Side-chain swaps in a nanobody against a DUF4160 domain-containing protein

Our target is a DUF4160 domain-containing protein from Hyphomicrobiales.

Target sequence: MPEIVRLNQCRICIYPGDHVPPHFHVRGPGWTASIQIGSFQVLKGSGPKSALEEAIRWARMPANLHRLCDEWRRLNERD

Starting nanobody, numbered sequentially along the chain: QVQLVESGGGVVQPGRSLRLSCAASGFTFSEFAMGWYRQAPGKQRELVAYIYALVNVGRYADSVKGRFTISRDNSKNTMYLQMNSLKPEDTAVYYCARRLFRGEREDYWGQGTQVTVSS

Predicted starting complex, target first:
Amino acid sequence: MPEIVRLNQCRICIYPGDHVPPHFHVRGPGWTASIQIGSFQVLKGSGPKSALEEAIRWARMPANLHRLCDEWRRLNERD
Amino acid sequence: QVQLVESGGGVVQPGRSLRLSCAASGFTFSEFAMGWYRQAPGKQRELVAYIYALVNVGRYADSVKGRFTISRDNSKNTMYLQMNSLKPEDTAVYYCARRLFRGEREDYWGQGTQVTVSS
Repeated sequence: MPEIVRLNQCRICIYPGDHVPPHFHVRGPGWTASIQIGSFQVLKGSGPKSALEEAIRWARMPANLHRLCDEWRRLNERD
Repeated sequence: QVQLVESGGGVVQPGRSLRLSCAASGFTFSEFAMGWYRQAPGKQRELVAYIYALVNVGRYADSVKGRFTISRDNSKNTMYLQMNSLKPEDTAVYYCARRLFRGEREDYWGQGTQVTVSS
């Protein structure tokens, strides 16, 4: 449920109960980072540059960006 | 203190346009998704349009798709709703709202601006 997509070097997750600003988590073996949706700045944590670049490339595609925004809304915003 | 102030409502004929504005203060505007809601007499408030934080990407109720456009200017802490091809069914009080995250106890919305579409 928290996993949005599994990429070659990482997985992208959105968790319920997270704080603003809207963000997604990029996870790999022994590491995690959080990245702000929209600006794509790393907010917390770290990871291999190539894995973070892969995640951001995926997240910048318009359909994928919409999906991240929709999942953040569903899990972290009240209606 | 979160404050949201709507403006731009009025009385117009069917087929005309209006542009609503929402001036926001008391929070970091760019970090929050925002929405426009409306409430007609005797009806429940409904979400009309939603705009994501940091991006000018909107989602719309089916009844307004293709006619309404939501946008934001984060440098002015202002959200907009461009309403084209207005119909009598669009008559309502329109409210802007900051989207709440899970765990917030209070809703934040403005006092509303009246839109009336009639001959």

Every structure and outcome here is computed, so each verdict reflects a predicted interface and not a laboratory measurement.

We begin with Tyr52Val and Ala53Leu in CDR2. Predicted affinity decreases relative to the starting design, our first reference. There, Tyr52 lies against the target's Cys69 and Asp70 and hydrogen-bonds to Asp70, while Ala53 meets target Pro22. The mutant cannot be placed reliably. Valine lacks the hydroxyl and leucine may crowd the proline, but we cannot separate the two effects.

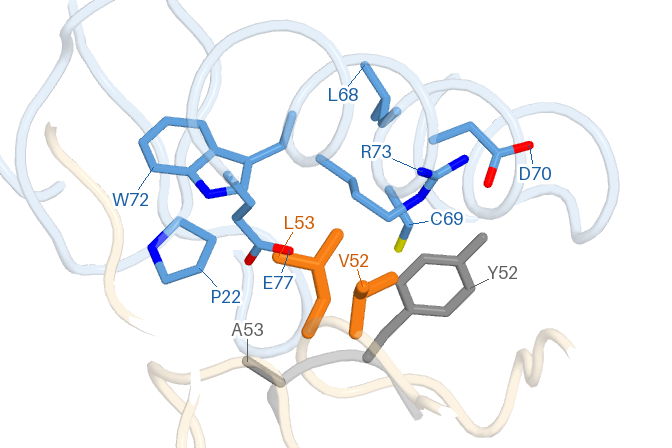
Tyr52Val and Ala53Leu near target Pro22, Cys69 and Asp70, with old side chains in gray, new ones in orange and target residues in blue. Each close-up shows one of several predicted models, with close polar atoms joined by dashes; the text goes by what most predictions agree on, which may be fewer bonds.

Next come Leu54Gly and Asp107Met, which leave predicted affinity about the same. Leu54 rests on target Gln36, whereas glycine only grazes target Gly38. Methionine gives up the salt bridge from Asp107 to target Arg78. Neither original contact seems essential here, and we keep the reference.

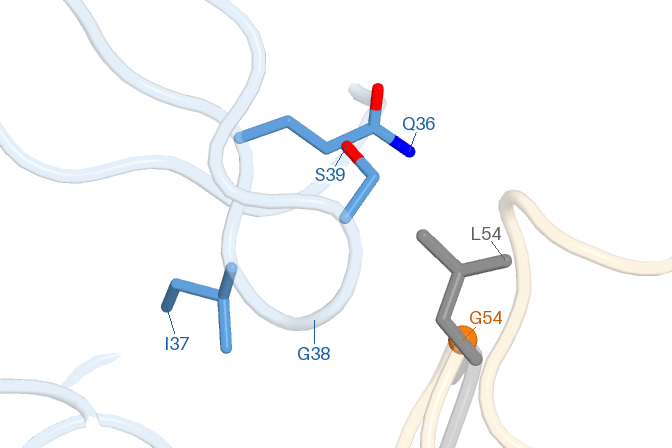
Leu54Gly beside target Gln36, Ile37, Gly38 and Ser39.

With Arg102Asn in CDR3, predicted affinity decreases. Arg102 makes a backbone-to-backbone hydrogen bond with target Asn76, which asparagine could in principle make too. The mutant has no dependable pose, so the contacts leave this result unexplained.

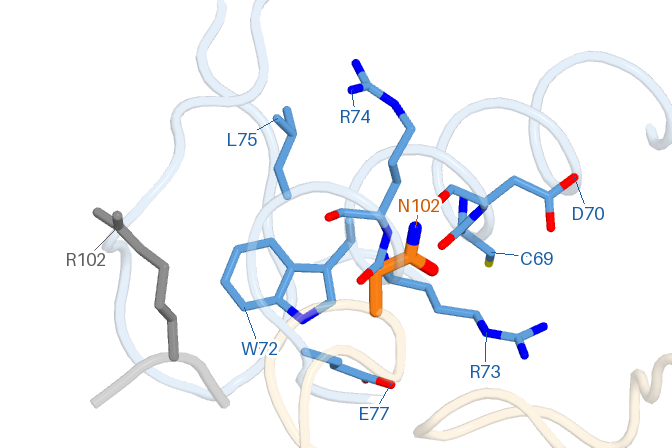
Arg102Asn laid onto the reference pose, near target Arg73, Arg74, Leu75 and Glu77.

Pairing Tyr50Arg with Val57Leu lowers predicted affinity. Tyr50 lies against target Arg73 and Glu77, hydrogen-bonding to the glutamate, and Val57 touches target His66. A new positive charge beside target Arg73 may be unwelcome, though the mutant's placement is uncertain and either swap could be responsible.

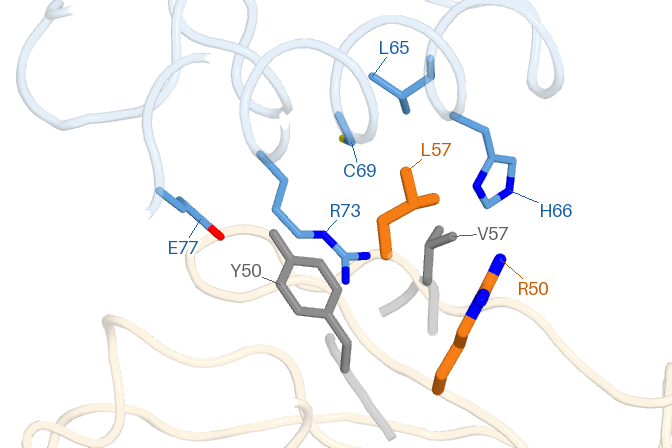
Tyr50Arg and Val57Leu with target Leu65, His66, Cys69, Arg73 and Glu77.

In CDR1, the single swap Phe32Ile decreases predicted affinity. The phenylalanine ring covers target Val20, a hydrophobic residue in a loop. Isoleucine is also hydrophobic, so its particular shape may be the difficulty, but we have no trustworthy pose to check this against.

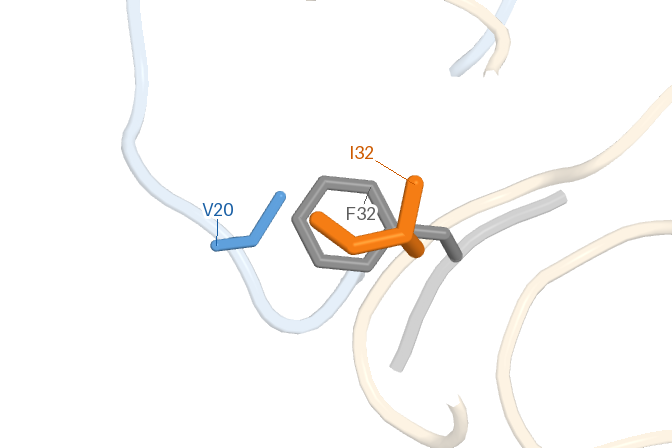
Phe32Ile next to target Val20.

For Tyr50Leu with Leu100Ile, predicted affinity goes down. Leucine cannot supply the hydrogen bond from Tyr50 to target Glu77. Leu100 leans on target Arg78 and pairs with its backbone, and isoleucine, which branches nearer the main chain, might disturb that pairing. Both ideas are tentative, because the mutant's position is unresolved.

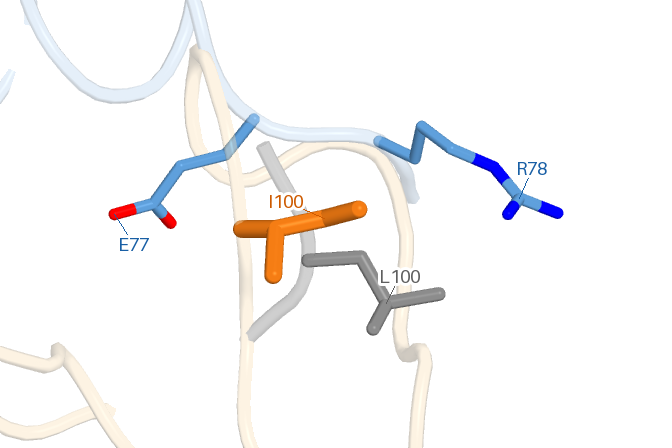
Leu100Ile laid onto the reference pose beside target Glu77 and Arg78.

At the same positions, Tyr50Asp and Leu100His leave predicted affinity roughly unchanged. Neither new residue keeps a stable hold on the target. Instead the binder shifts, bringing its Val55 against target Ile37 and Cys69 and separating its Arg99 from the like charge of target Arg73. This rearrangement may offset the lost contacts. The reference stays as it is.

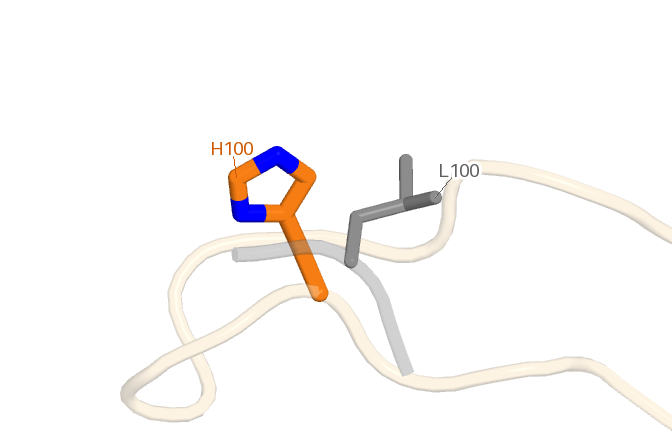
Leu100His with the old binder laid onto the new pose, where no target residue is near enough to draw.

Now take Val57Thr and Arg59His: predicted affinity decreases. Threonine puts a polar group where Val57 meets target His66, and histidine, shorter and mostly neutral, is unlikely to replace the salt bridge from Arg59 to target Asp70. Either could loosen the hold on this helix, though no reliable pose emerges.

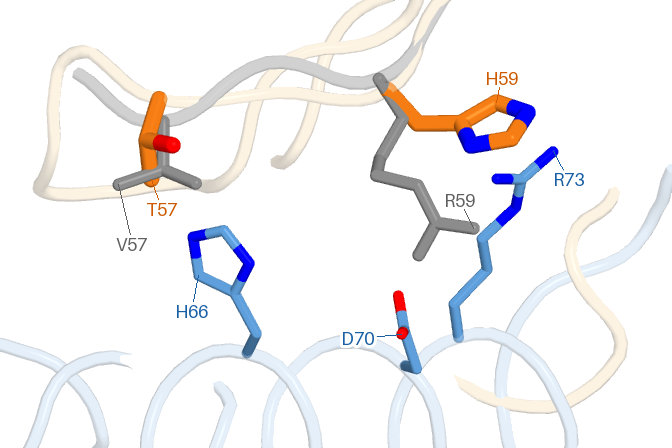
Val57Thr and Arg59His laid onto the reference pose near target His66, Asp70 and Arg73.

With Val57Phe and Phe101Gln, predicted affinity increases. Where valine reaches only His66 on the target helix, Phe57 spreads across Leu65, His66 and Cys69. Phe101 merely brushes the target around Val20 and Asn76 to Arg78, while Gln101 settles against Val20. A broad ring plausibly suits the helix's nonpolar patch, but both swaps may contribute. We carry both into the new reference.

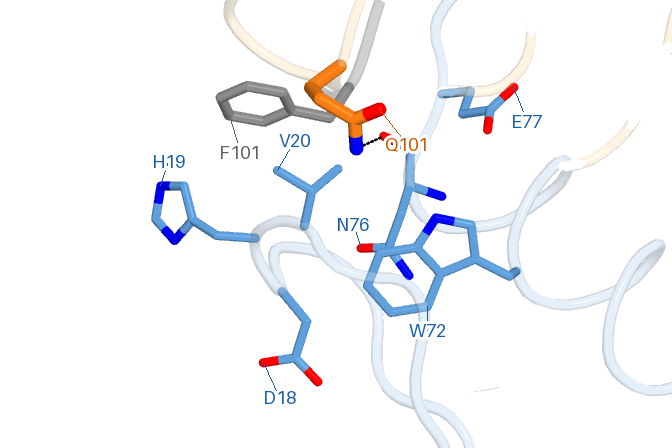
Phe101Gln among target His19, Val20, Trp72, Asn76 and Glu77.

On this background, Phe32Val makes little difference to predicted affinity. Valine loses the contact with target Val20, and binder Arg99 loses its salt bridge to target Asp79. The ring therefore seems dispensable here, and the contacts do not tell us why isoleucine fares worse on the earlier background. We retain Phe32.

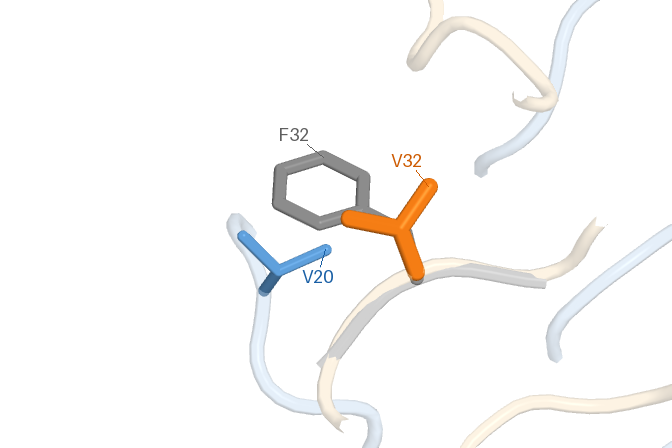
Phe32Val next to target Val20.

Combining Glu31Gly with Arg99His decreases predicted affinity. Glu31 rests on target Pro21. Arg99, although close to positive target Arg73, forms salt bridges with target Glu77 and Asp79 and hydrogen-bonds to the backbone of target Arg78. The swaps probably sacrifice contacts in both loops, but the modelled complex is too uncertain to say which loss matters.

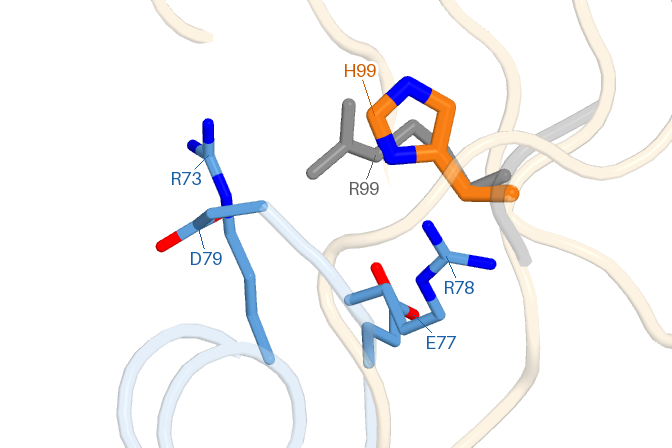
Arg99His laid onto the reference pose near target Arg73, Glu77, Arg78 and Asp79.

Leu100Pro, on its own, increases predicted affinity greatly. Like leucine, proline sits against target Arg78 and shares a backbone hydrogen bond with it. Nearby, binder Asp107 regains the salt bridge to Arg78 seen in the starting design. Since the local contacts hardly change, a reasonable inference is that proline's ring holds CDR3 in a shape that fits this target loop. This mutant becomes the reference.

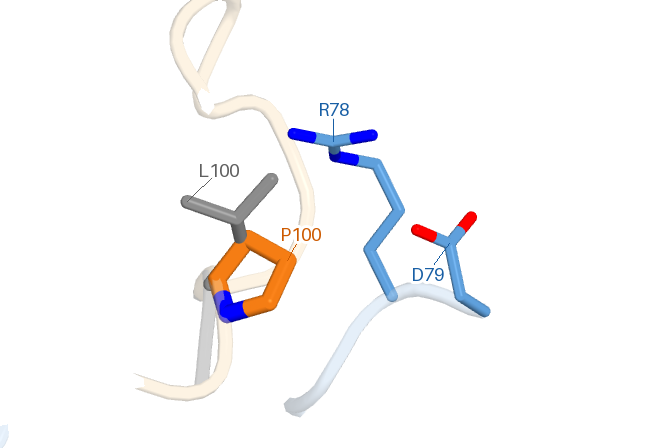
Leu100Pro beside target Arg78 and Asp79.

We then make Arg99Ile and Gly103Arg, and predicted affinity rises. Position 99 trades a salt bridge to target Glu77 and a hydrogen bond to the target's Arg78 backbone for simple packing against Glu77. It also stops presenting a positive charge to target Arg73, although binder Arg59 now sits near that residue. Arg103 just skims target Gly17, where glycine has no lasting contact. Less repulsion at position 99 may help, but neither swap is tested alone. Both join the reference.

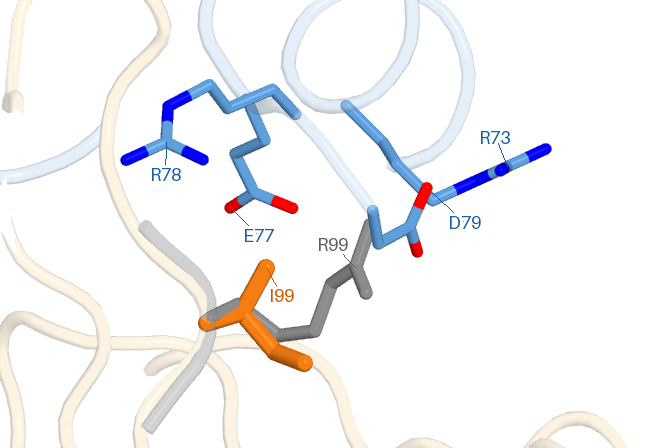
Arg99Ile with target Arg73, Glu77, Arg78 and Asp79.

Arg102Asn returns on this background, and predicted affinity decreases sharply. By now Arg102 hydrogen-bonds to the backbone of target Arg74 and Leu75 and lies against target Asn76. Asparagine keeps only the main-chain bond to Asn76, and a new contact between binder Tyr52 and target Arg73 does not compensate. Arginine's reach and charge probably suit the exposed carbonyls at the end of this helix.

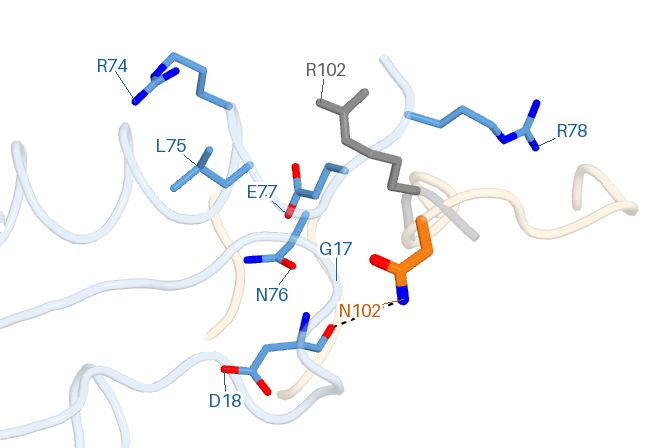
Arg102Asn near target Arg74, Leu75 and Asn76.

Ala33His with Pro100Trp brings a large decrease in predicted affinity. His33 gains a contact with target Arg73 and a hydrogen bond to target Glu77, which alanine scarcely reaches. Trp100, however, leaves target Arg78 for Asp79. The binder shifts, its Glu31 and Phe32 lose the target's Val20 and Pro21 patch, and its Leu54 moves onto that loop. The new contacts apparently cannot pay for the disrupted arrangement.

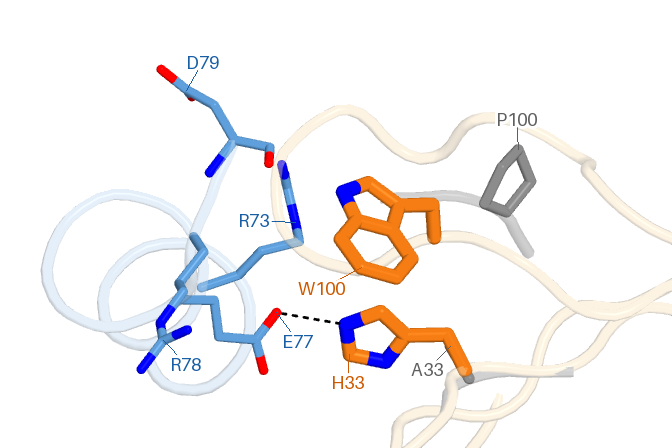
Ala33His and Pro100Trp near target Arg73, Glu77, Arg78 and Asp79, with the old binder laid onto the new pose.

Phe32Asp and Ala53Leu together send predicted affinity steeply down. Position 32 loses target Val20, and position 53 loses target Pro22. Binder Glu31 also lets go of that loop, while Tyr52 takes over Tyr50's hydrogen bond to target Glu77. Because Phe32Val is tolerated earlier, losing the ring is probably not the whole story. A charge beside the valine, or extra bulk beside the proline, may be the larger cost.

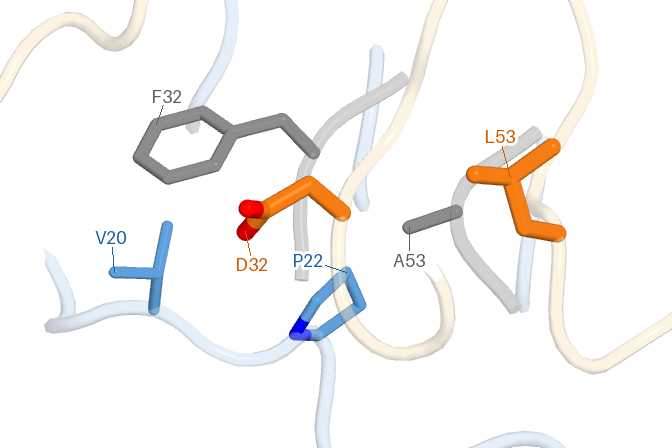
Phe32Asp and Ala53Leu beside target Val20 and Pro22.

With Pro100Trp and Gln101Leu, predicted affinity decreases greatly. Tryptophan removes the proline's constraint beside target Arg78. Gln101 touches target Val20 and hydrogen-bonds to the backbone of target Asn76, a bond that leucine's side chain cannot form. Both losses are plausible causes, but the mutant has no convincing pose.

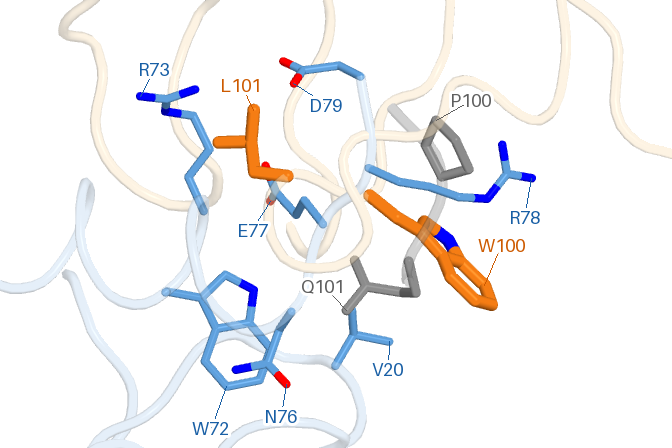
Pro100Trp and Gln101Leu laid onto the reference pose near target Val20, Asn76 and Arg78.

The pair Pro100Tyr and Arg102Ser decreases predicted affinity. Tyr100 makes only glancing contact, and both it and binder Glu104 lose their backbone hydrogen bonds to target Arg78. Ser102 still bonds to target Asn76 but no longer reaches target Arg74 and Leu75. Binder Gln101 picks up a hydrogen bond to target Glu77, which may soften the loss.

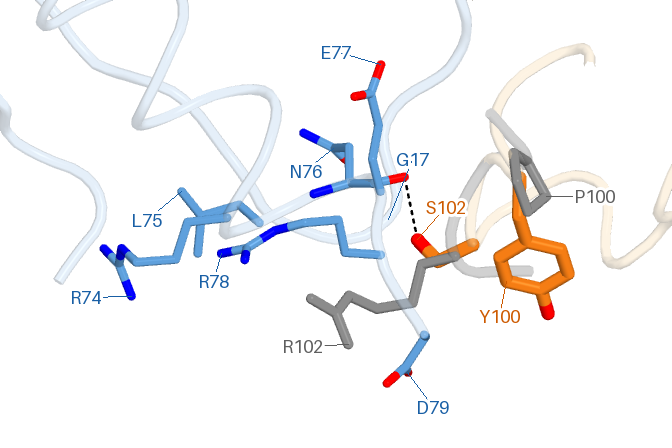
Pro100Tyr and Arg102Ser along target Arg74 through Asp79.

For Tyr52Thr with Arg59Gly, the decrease in predicted affinity is large. Threonine still touches target Cys69 but loses the hydrogen bond to target Asp70. Glycine removes the salt bridge to that same aspartate, along with packing against target Arg73. The binder shifts, and its Tyr50 and Leu54 lose contacts too. This suggests that Asp70 is an anchor, though we cannot divide the effect between the swaps.

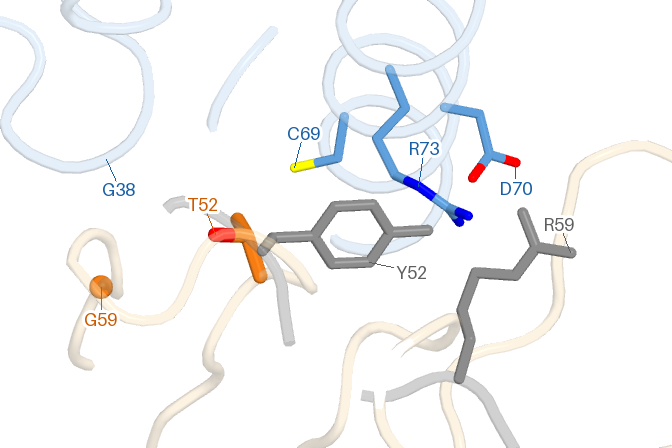
Tyr52Thr and Arg59Gly with target Gly38, Cys69, Asp70 and Arg73.

The best design of the series thus carries Val57Phe, Arg99Ile, Leu100Pro, Phe101Gln and Gly103Arg. Its interface is confidently modelled, and its predicted affinity is far above that of the start.

Final sequence: QVQLVESGGGVVQPGRSLRLSCAASGFTFSEFAMGWYRQAPGKQRELVAYIYALVNFGRYADSVKGRFTISRDNSKNTMYLQMNSLKPEDTAVYYCARIPQRREREDYWGQGTQVTVSS

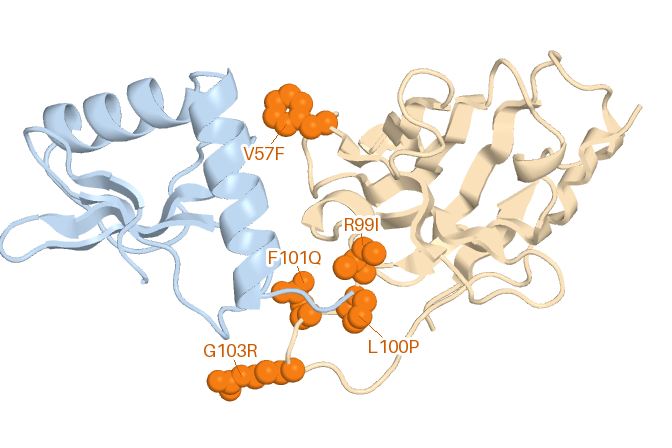
The whole final complex, with the target in pale blue, the binder in pale orange and side chains that differ from the start as orange spheres.

So what does this target want from a binder? The predictions most clearly favor a CDR3 that follows the target from Arg74 to Arg78. Single swaps support a rigid proline at binder position 100 and a long, hydrogen-bonding arginine at 102. With evidence only from paired swaps, they also favor a nonpolar isoleucine at 99 and a glutamine at 101 that can both pack and hydrogen-bond.

In CDR2, the predictions favor an aromatic ring at 57 over target Leu65 and His66, and a tyrosine at 52 and an arginine at 59 to hold target Asp70. In the preferred pose, binder Tyr50 bonds to target Glu77, while a nonpolar residue at 32 and a small one at 53 meet the target's Val20 to Pro22 loop. Binder positions 54 and 107 look more forgiving, at least in the starting design. The changes to avoid, on these predictions, are bulky aromatics in place of Pro100, short side chains at 102, and combinations that release target Asp70 or bring charge and bulk against that small nonpolar loop.